The target is the medium/long-chain acyl-CoA thioesterase YigI from Aquisalimonas sp. 2447.

Target sequence: MALVEEPPFMRNLGTRFVDARPGYCETVLTVTDAHLQQDGYVHAGVQGALADHTSGCAAFTLVAADDIILTAEYKVNLLRPGVGERLRCRATVLRAGRTLMVTEADVLAERDGEERLVARVTATMAVTTAR

Starting nanobody, numbered sequentially along its chain: QVQLVESGGGLVQVGGSLRLSCVVSGSVDRISLMGWYRQAPGKRREMVADINTFESTDYAGSVKGRFTISRDNAKKTSYLQMNNVKPEDTGVYYCRLSSFGSYWGQGTQVTVSS

Here is the predicted structure of the unmutated complex.
């Protein structure tokens, strides 16, 4: 599996790769002040971006070398306030069709080695052939 | 089964140095994120340092500049070099592996004495 470097946006956000397997990807992000919304919680946009990226990587593990993955849609359910020193995201491909893939990602806030689910994201990924 | 065994803990004087090791054994086909956490008596476990497969590292602010994490993939081992230790570094140090799951070692005691 040829893993690509983090895209510029995700690198600027501070995302770090953890692991990938067929249909799975895990990433982490260390929380800084730049990630916080006005009340000191991790911004919903940060959580969405992390989950979108991780889901795309999970989908990418299952496609052919010439295929590209583009997000068609995702829904973020914000379940708990994003409080923690780190975010961890685990994404799994639920369905791998020829042109569409469905993924699910858990965003967990980590504090003191303990993880709490703070968001769950379902995404639809479009598979297209590079031109 | 995957097992993580820490070693190298013990008594160290303030300002001294200590090196912890964590050896990963068992059926694991890839060693991904390796990390160290610590727990002082009566406190919650906190992250100390970690290192991914690309050797990208992260450190808790309280240890930055004093501790260095490294890894030896051939030996399936991570190392935590602890320099200029302080009394607040006292605690049980746990190795963690994040590799399609999360695995923890049993811990090794580090005691910093003046």
């Amino acid at each position: 599996m040829a893993l690509v470097e983090e895209p510029p946006f995700m690198r600027n956000l501070g995302t770090r790769f953890v692991d990938a397997r067929p249909g799975y990807c895990e990433t982490v992000l260390t929380v800084t002040d730049a990630h916080l919304q006005q009340d000191g919680y991790v911004h919903a946009g940060v959580q969405g971006a992390l989950a979108d990226h991780t889901s795309g990587c999970a989908a990418f593990t299952l496609v052919a070398a010439d295929d590209i993955i583009l997000t068609a849609e995702y829904k973020v359910n914000l379940l708990r306030p994003g409080v923690g020193e780190r975010l961890r995201c685990r994404a799994t491909v639920l369905r791998a069709g020829r042109t569409l893939m469905v993924t699910e990602a858990d965003v967990l806030a980590e504090r003191d080695g303990e993880e709490r689910l703070v968001a769950r994201v379902t995404a639809t990924m479009a598979v297209t052939t590079a031109r | 089964q995957v097992q993580l065994v820490e070693s190298g803990g013990g008594l160290v004087q303030v300002g001294g140095s200590l090196r912890l090791s964590c050896v990963v054994s068992g059926s694991v086909d890839r060693i991904s994120l390796m990390g160290w956490y610590r727990q002082a008596p009566g406190k919650r476990r906190e992250m100390v340092a970690d290192i991914n497969t690309f050797e990208s590292t992260d450190y808790a602010g309280s240890v930055k500049g004093r501790f260095t994490i490294s890894r030896d993939n051939a030996k399936k081992t991570s190392y935590l070099q602890m320099n200029n230790v302080k009394p607040e570094d006292t605690g049980v140090y746990y190795c963690r592996l994040s590799s399609f799951g999360s695995y923890w070692g049993q811990g090794t005691q580090v005691t910093v004495s003046s």

All structures and binding outcomes here are predictions from modelled interfaces, not measurements.

Q: In the binder's CDR3, Ser99 hydrogen-bonds to target Arg21, while Phe100 packs against Arg21 and Tyr24 and bonds through its backbone to Asp19. What do Ser99→Trp and Phe100→Gly do?

A: Predicted binding is improved, and this design becomes the parent. Trp99 lies against Arg21 and Gly100 keeps the backbone bond, although binder Asp29 loses its salt bridge to Arg21. The indole plausibly takes over the packing role of Phe100, since flat rings sit well on arginine.

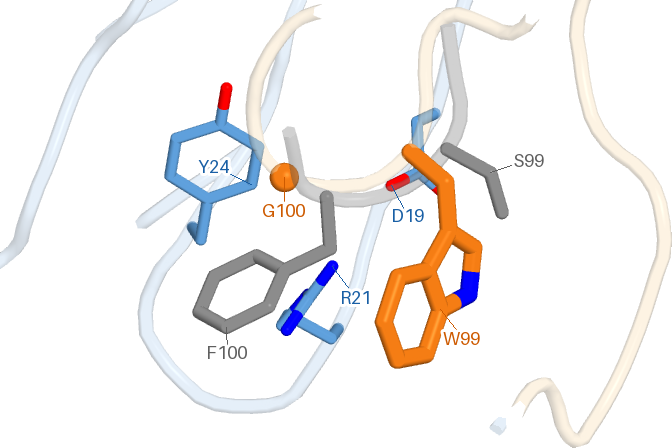
Ser99→Trp and Phe100→Gly beside target Asp19, Arg21 and Tyr24, with old side chains gray, new ones orange and target residues blue. The close-ups each come from a single predicted structure, whose polar contacts are dashed; some don't hold up in repeat predictions, and the text doesn't count them.

Q: Binder Ser32 in CDR1 rests on target Asp19, and Ser56 in CDR2 hydrogen-bonds to target Arg16. How do Ser32→Phe and Ser56→Gly fare?

A: Predicted binding is far weaker, so the parent stays. No reliable pose emerges. The ring may crowd Asp19, or the missing hydroxyl may loosen the hold on Arg16.

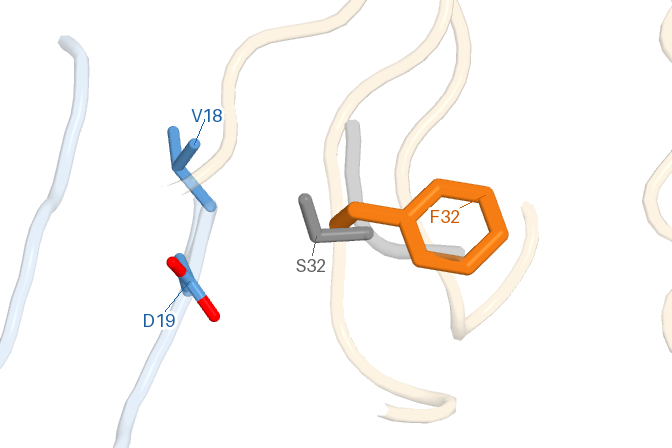
Ser32→Phe near target Val18 and Asp19.

Q: Binder Arg30 in CDR1 forms a salt bridge with target Asp19 and bonds to the backbone of Ala20. Asp58 in CDR2 hydrogen-bonds to target Thr30. What follows from Arg30→Ser and Asp58→Glu?

A: The pair outperforms the parent in silico and is carried forward. Ser30 has no lasting contact, but Glu58 keeps the bond to Thr30 and adds salt bridges to target Arg16 and Arg86. The longer acid's reach probably helps, though the edits are not tested separately.

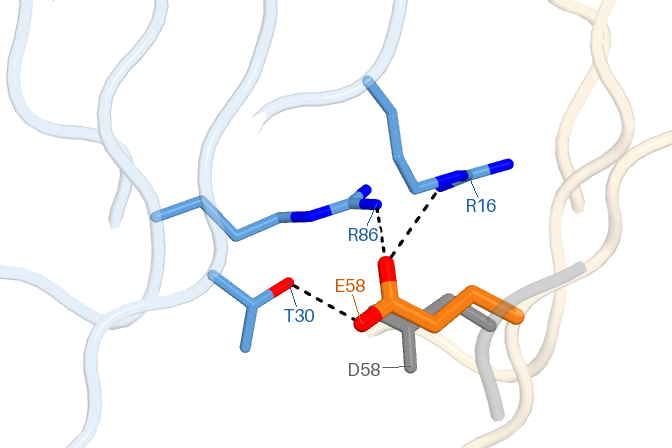
Asp58→Glu with target Arg16, Thr30 and Arg86.

Q: Binder Ser32 now hydrogen-bonds to target Asp19, and Trp99 packs against target Arg21. What about Ser32→Asp with Trp99→His?

A: This is a poorer predicted binder, and it is set aside. Asp32 puts a negative charge beside Asp19, while His99 only grazes Asp19 and Arg21. Repulsion and lost packing likely outweigh a new hydrogen bond from binder Ser102 to target Glu115.

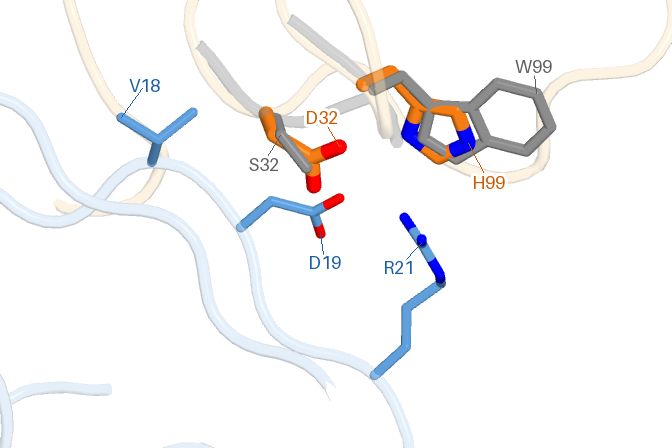
Ser32→Asp and Trp99→His near target Val18, Asp19 and Arg21.

Q: In CDR2, binder Asn52 hydrogen-bonds to the backbone of target Phe17, and Phe54 packs against that same residue. How does the design respond to Asn52→Val and Phe54→Leu?

A: Predicted binding is greatly reduced, and the parent stands. The binder cannot be placed with confidence. Valine has no side-chain group to make the hydrogen bond and leucine has no aromatic face, so either loss could be responsible.

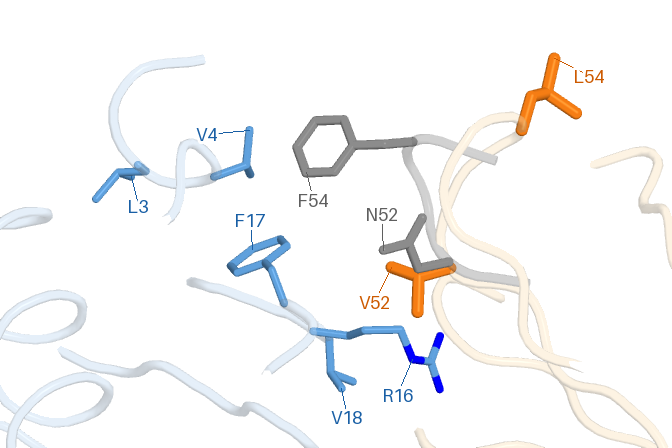
Asn52→Val and Phe54→Leu near target Val4, Arg16 and Phe17.

Q: Binder Ile51 in CDR2 just brushes target Arg16, and Gly101 in CDR3 has only faint contact with target Tyr24, Glu26 and Arg90. What happens with Ile51→Leu and Gly101→Asn?

A: The calculation strongly disfavors the pair, which is dropped. No dependable complex forms, and such light original contacts do not explain why.

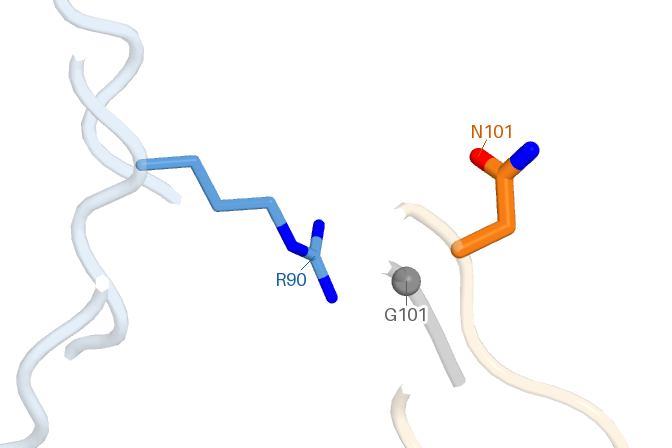
Gly101→Asn beside target Arg90.

Q: Binder Asp50 in CDR2 makes salt bridges with target Arg16 and Arg86, while Gly100 bonds through its backbone to target Asp19. Where do Asp50→Ser and Gly100→Glu lead?

A: They lead to much weaker predicted binding, and neither is kept. The pose is uncertain. Serine cannot balance the arginines' charge, and Glu100 may bring an acid too close to target Asp19 and Glu26.

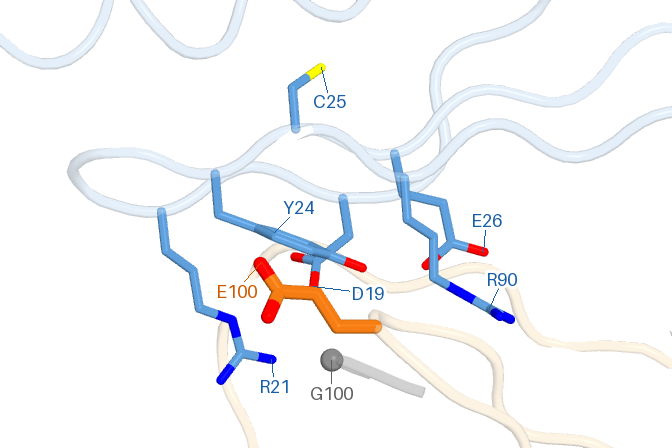
Gly100→Glu, laid onto the parent's pose, among target Asp19, Arg21, Tyr24, Glu26 and Arg90.

Q: Binder Glu58 pairs with target Arg16 and Arg86 and bonds to Thr30, and Gly100 has its backbone bond to target Asp19. What is the effect of Glu58→Ile and Gly100→Val?

A: The variant underperforms badly in silico and is discarded. It finds no convincing fit. Isoleucine gives up both charge and hydrogen bonding. Valine's branching may also strain CDR3, though size alone is a doubtful explanation, since the starting design accommodates Phe100.

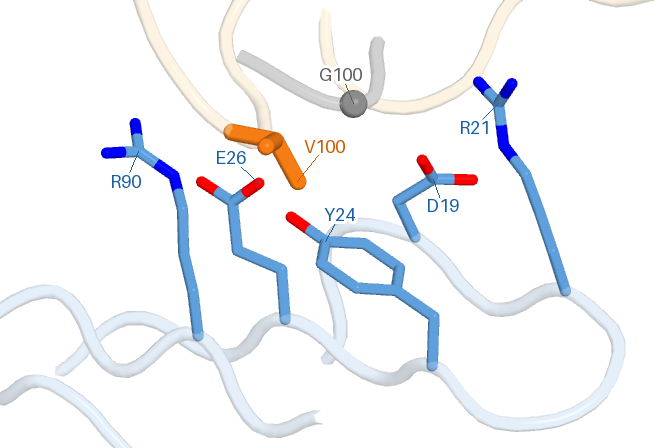
Gly100→Val, laid onto the parent's pose, near target Asp19, Arg21, Tyr24 and Glu26.

Q: Binder Trp99 lies on target Arg21, and Gly101 skims target Tyr24, Glu26 and Arg90. How do Trp99→Asn and Gly101→Arg compare?

A: Predicted binding falls far below the parent's, so both are dropped. Asn99 makes only glancing contacts, Arg101 hardly meets Arg90, and binder Glu58 loses its salt bridge to target Arg86. As with His99, a smaller residue seems unable to replace the indole, and a positive charge near Arg90 may add to the cost.

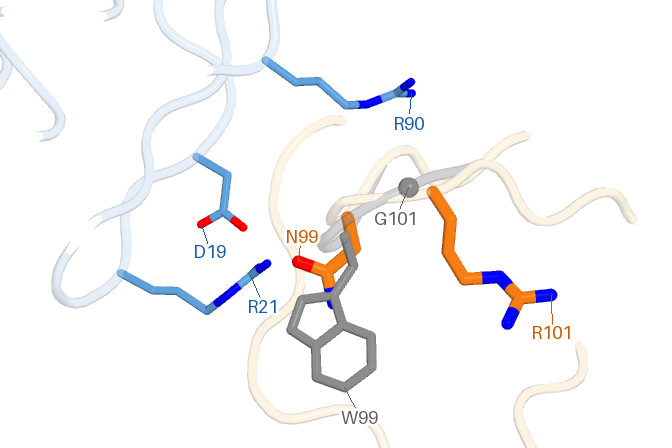
Trp99→Asn and Gly101→Arg with target Asp19, Arg21 and Arg90.

Q: Binder Asp50 bridges target Arg16 and Arg86, while Ser102 in CDR3 lightly touches target Arg90 and Glu115. What comes of Asp50→Leu and Ser102→Leu?

A: The result is a far poorer predicted binder, and the parent is retained. The model settles on no trustworthy arrangement. Both leucines face charged groups, and losing the acid at 50 is a plausible cause shared with the Ser50 variant.

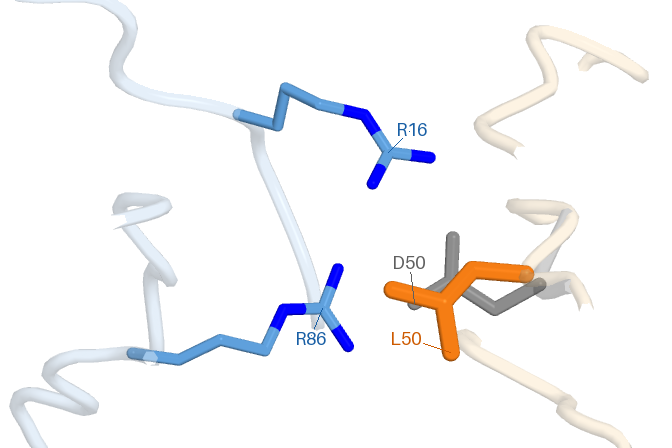
Asp50→Leu, laid onto the parent's pose, beside target Arg16 and Arg86.

Q: Binder Asn52 and Phe54 hold target Phe17 by a hydrogen bond and by packing, respectively. What do Asn52→Thr and Phe54→Gln do?

A: Predicted binding is sharply reduced, and the edits are not kept. Thr52 scarcely reaches target Arg16 and Phe17, Gln54 has no stable partner, and binder Thr53 slips off Phe17. Together with the Val52/Leu54 variant, this suggests that the patch needs the amide, the aromatic ring or both.

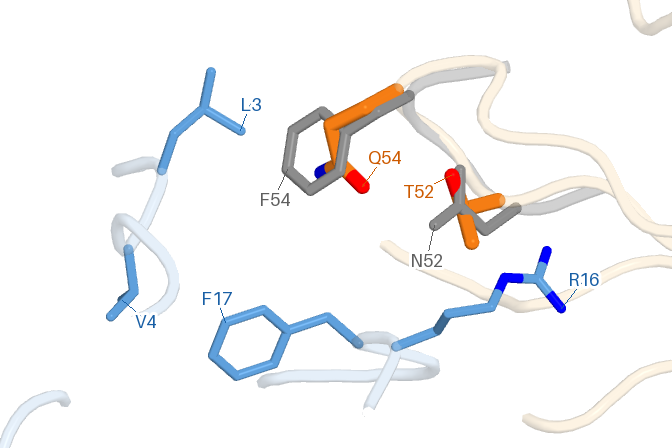
Asn52→Thr and Phe54→Gln near target Val4, Arg16 and Phe17.

Q: Binder Ser32 touches and hydrogen-bonds to target Asp19, and Gly101 sits loosely by target Tyr24, Glu26 and Arg90. How do Ser32→Gly and Gly101→Glu fare?

A: Predicted binding is stronger, making this the new parent. Gly32 only brushes target Val18, and Glu101 only brushes Arg90. Nearby, though, binder Asp29 regains its salt bridge to Arg21, Ser30 bonds to Asp19, and Leu33 packs on target Val28. Glycine may let CDR1 settle closer, consistent with the larger Phe32 and Asp32 faring worse. Glu101 may suit Arg90's charge, though it forms no salt bridge.

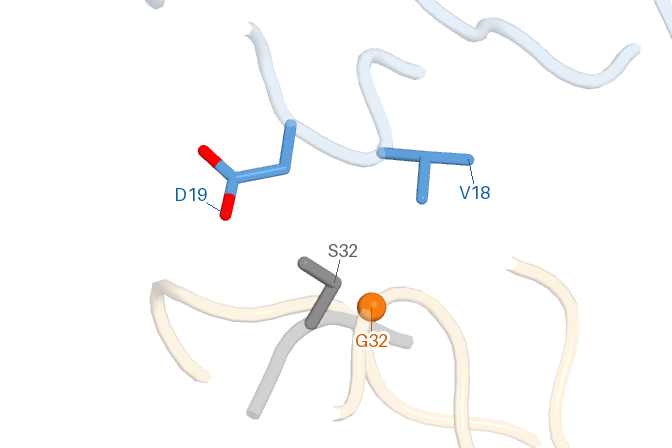
Ser32→Gly beside target Val18 and Asp19.

Q: Binder Leu33 in CDR1 packs on target Val18 and Val28. Arg96 in CDR3 forms salt bridges with target Glu110 and Glu115, close to the like charge of Arg88. What about Leu33→Ile and Arg96→Gln?

A: The pair is heavily disfavored by the calculation, and the parent stays. No credible pose remains. Glutamine relieves the repulsion but forfeits the salt bridges, probably a poor trade, and isoleucine's different branching may fit the valines less well.

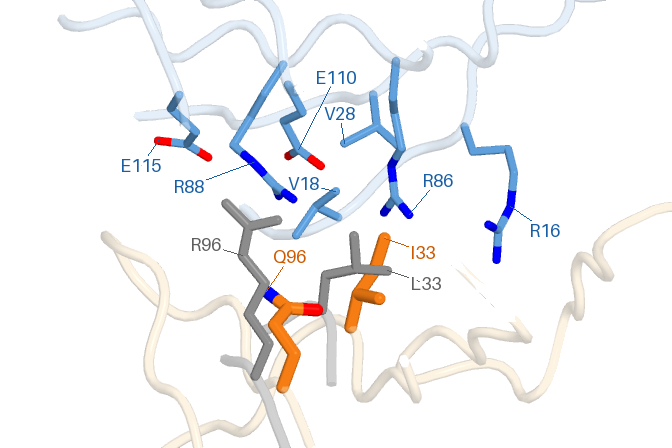
Leu33→Ile and Arg96→Gln with target Val18, Val28, Arg88, Glu110 and Glu115.

Q: Binder Asp50 still pairs with target Arg16 and Arg86, and Glu101 lies at the fringe of target Arg90. What follows from Asp50→Tyr and Glu101→Tyr?

A: Predicted binding is much weaker, so neither is adopted. The binder's placement is unresolved. Tyrosine can stack on arginine but supplies no countercharge. Every replacement of Asp50 accompanies a large loss, which points to the acid, although each comes with a second edit.

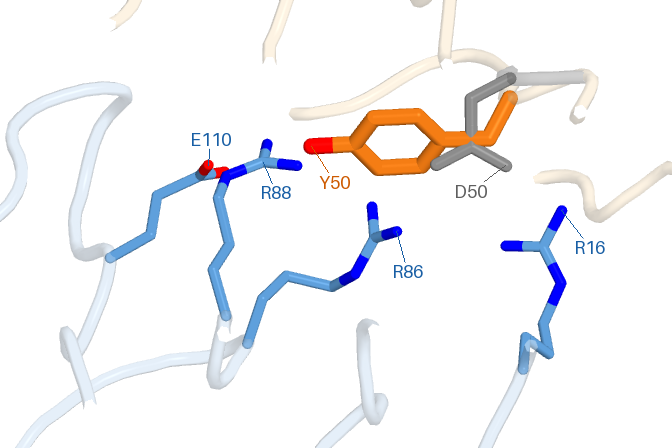
Asp50→Tyr, laid onto the parent's pose, among target Arg16, Arg86, Arg88 and Glu110.

Q: In this parent, binder Thr53 in CDR2 hydrogen-bonds to target Asp19 and the backbone of Val18, while Ser98 in CDR3 bonds to target Glu26 and Arg90. What do Thr53→Ile and Ser98→Thr bring?

A: The variant greatly underperforms in silico and is set aside. Ile53 packs on target Phe17 instead, and Thr98 touches Val18 and bonds to Arg88. The new contacts of binder Asp29, Ser30 and Leu33 disappear. Losing one hydroxyl and adding a methyl beside the other likely shifts the binder out of register.

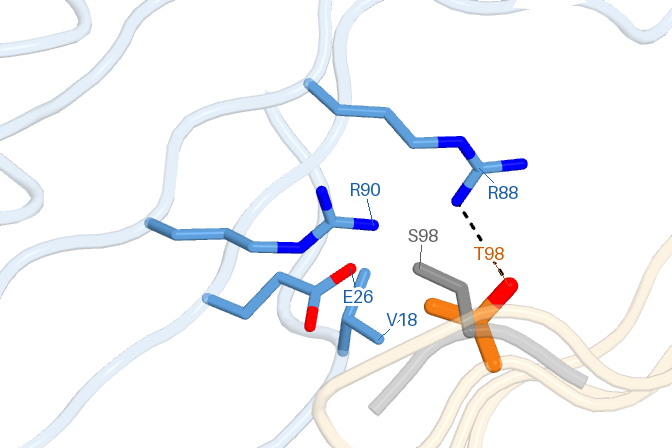
Ser98→Thr with target Val18, Glu26, Arg88 and Arg90.

The best design overall is the parent formed by Ser32→Gly and Gly101→Glu, which also carries Arg30→Ser, Asp58→Glu, Ser99→Trp and Phe100→Gly. Its predicted binding is far stronger than the starting nanobody's, and its interface is modelled with confidence.

Final sequence: QVQLVESGGGLVQVGGSLRLSCVVSGSVDSIGLMGWYRQAPGKRREMVADINTFESTEYAGSVKGRFTISRDNAKKTSYLQMNNVKPEDTGVYYCRLSWGESYWGQGTQVTVSS

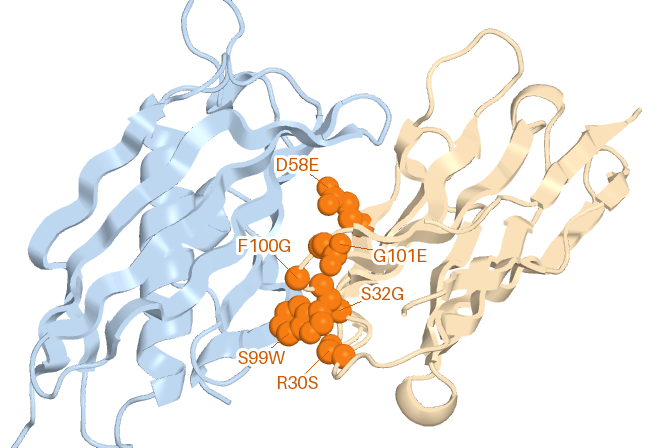
The whole final complex, with the target pale blue, the binder pale orange and side chains that differ from the start as orange spheres.

What does this target want from a binder? Because the edits come in pairs, single-position preferences are inferences, but the predictions favor matching charges across its strands. Binder Asp50 offers an acid to target Arg16 and Arg86, Glu58 another to Arg16, and Asp29 one to Arg21. Binder Arg96 meets target Glu110 and Glu115, and framework Arg44 meets Asp112.

For packing, they favor a large aromatic at binder position 99, where tryptophan ends up covering target Val18 through Arg21 as well as Tyr24 and Glu26. Binder Phe54 suits target Val4 and Phe17, and Leu33 suits Val18 and Val28. Compact polar residues complete the fit: binder Asn52 and Thr53 bond to the target's backbone at Phe17 and Val18, and Ser98 bonds to Glu26 and Arg90. Glycine is favored at binder positions 32 and 100, and glutamate is accepted at 101.

The predictions disfavor designs that remove the charges at binder positions 50, 58 or 96, shrink the aromatics at 54 or 99, put bulk or an acid at 32, or trade hydrogen-bonding side chains for hydrophobic ones.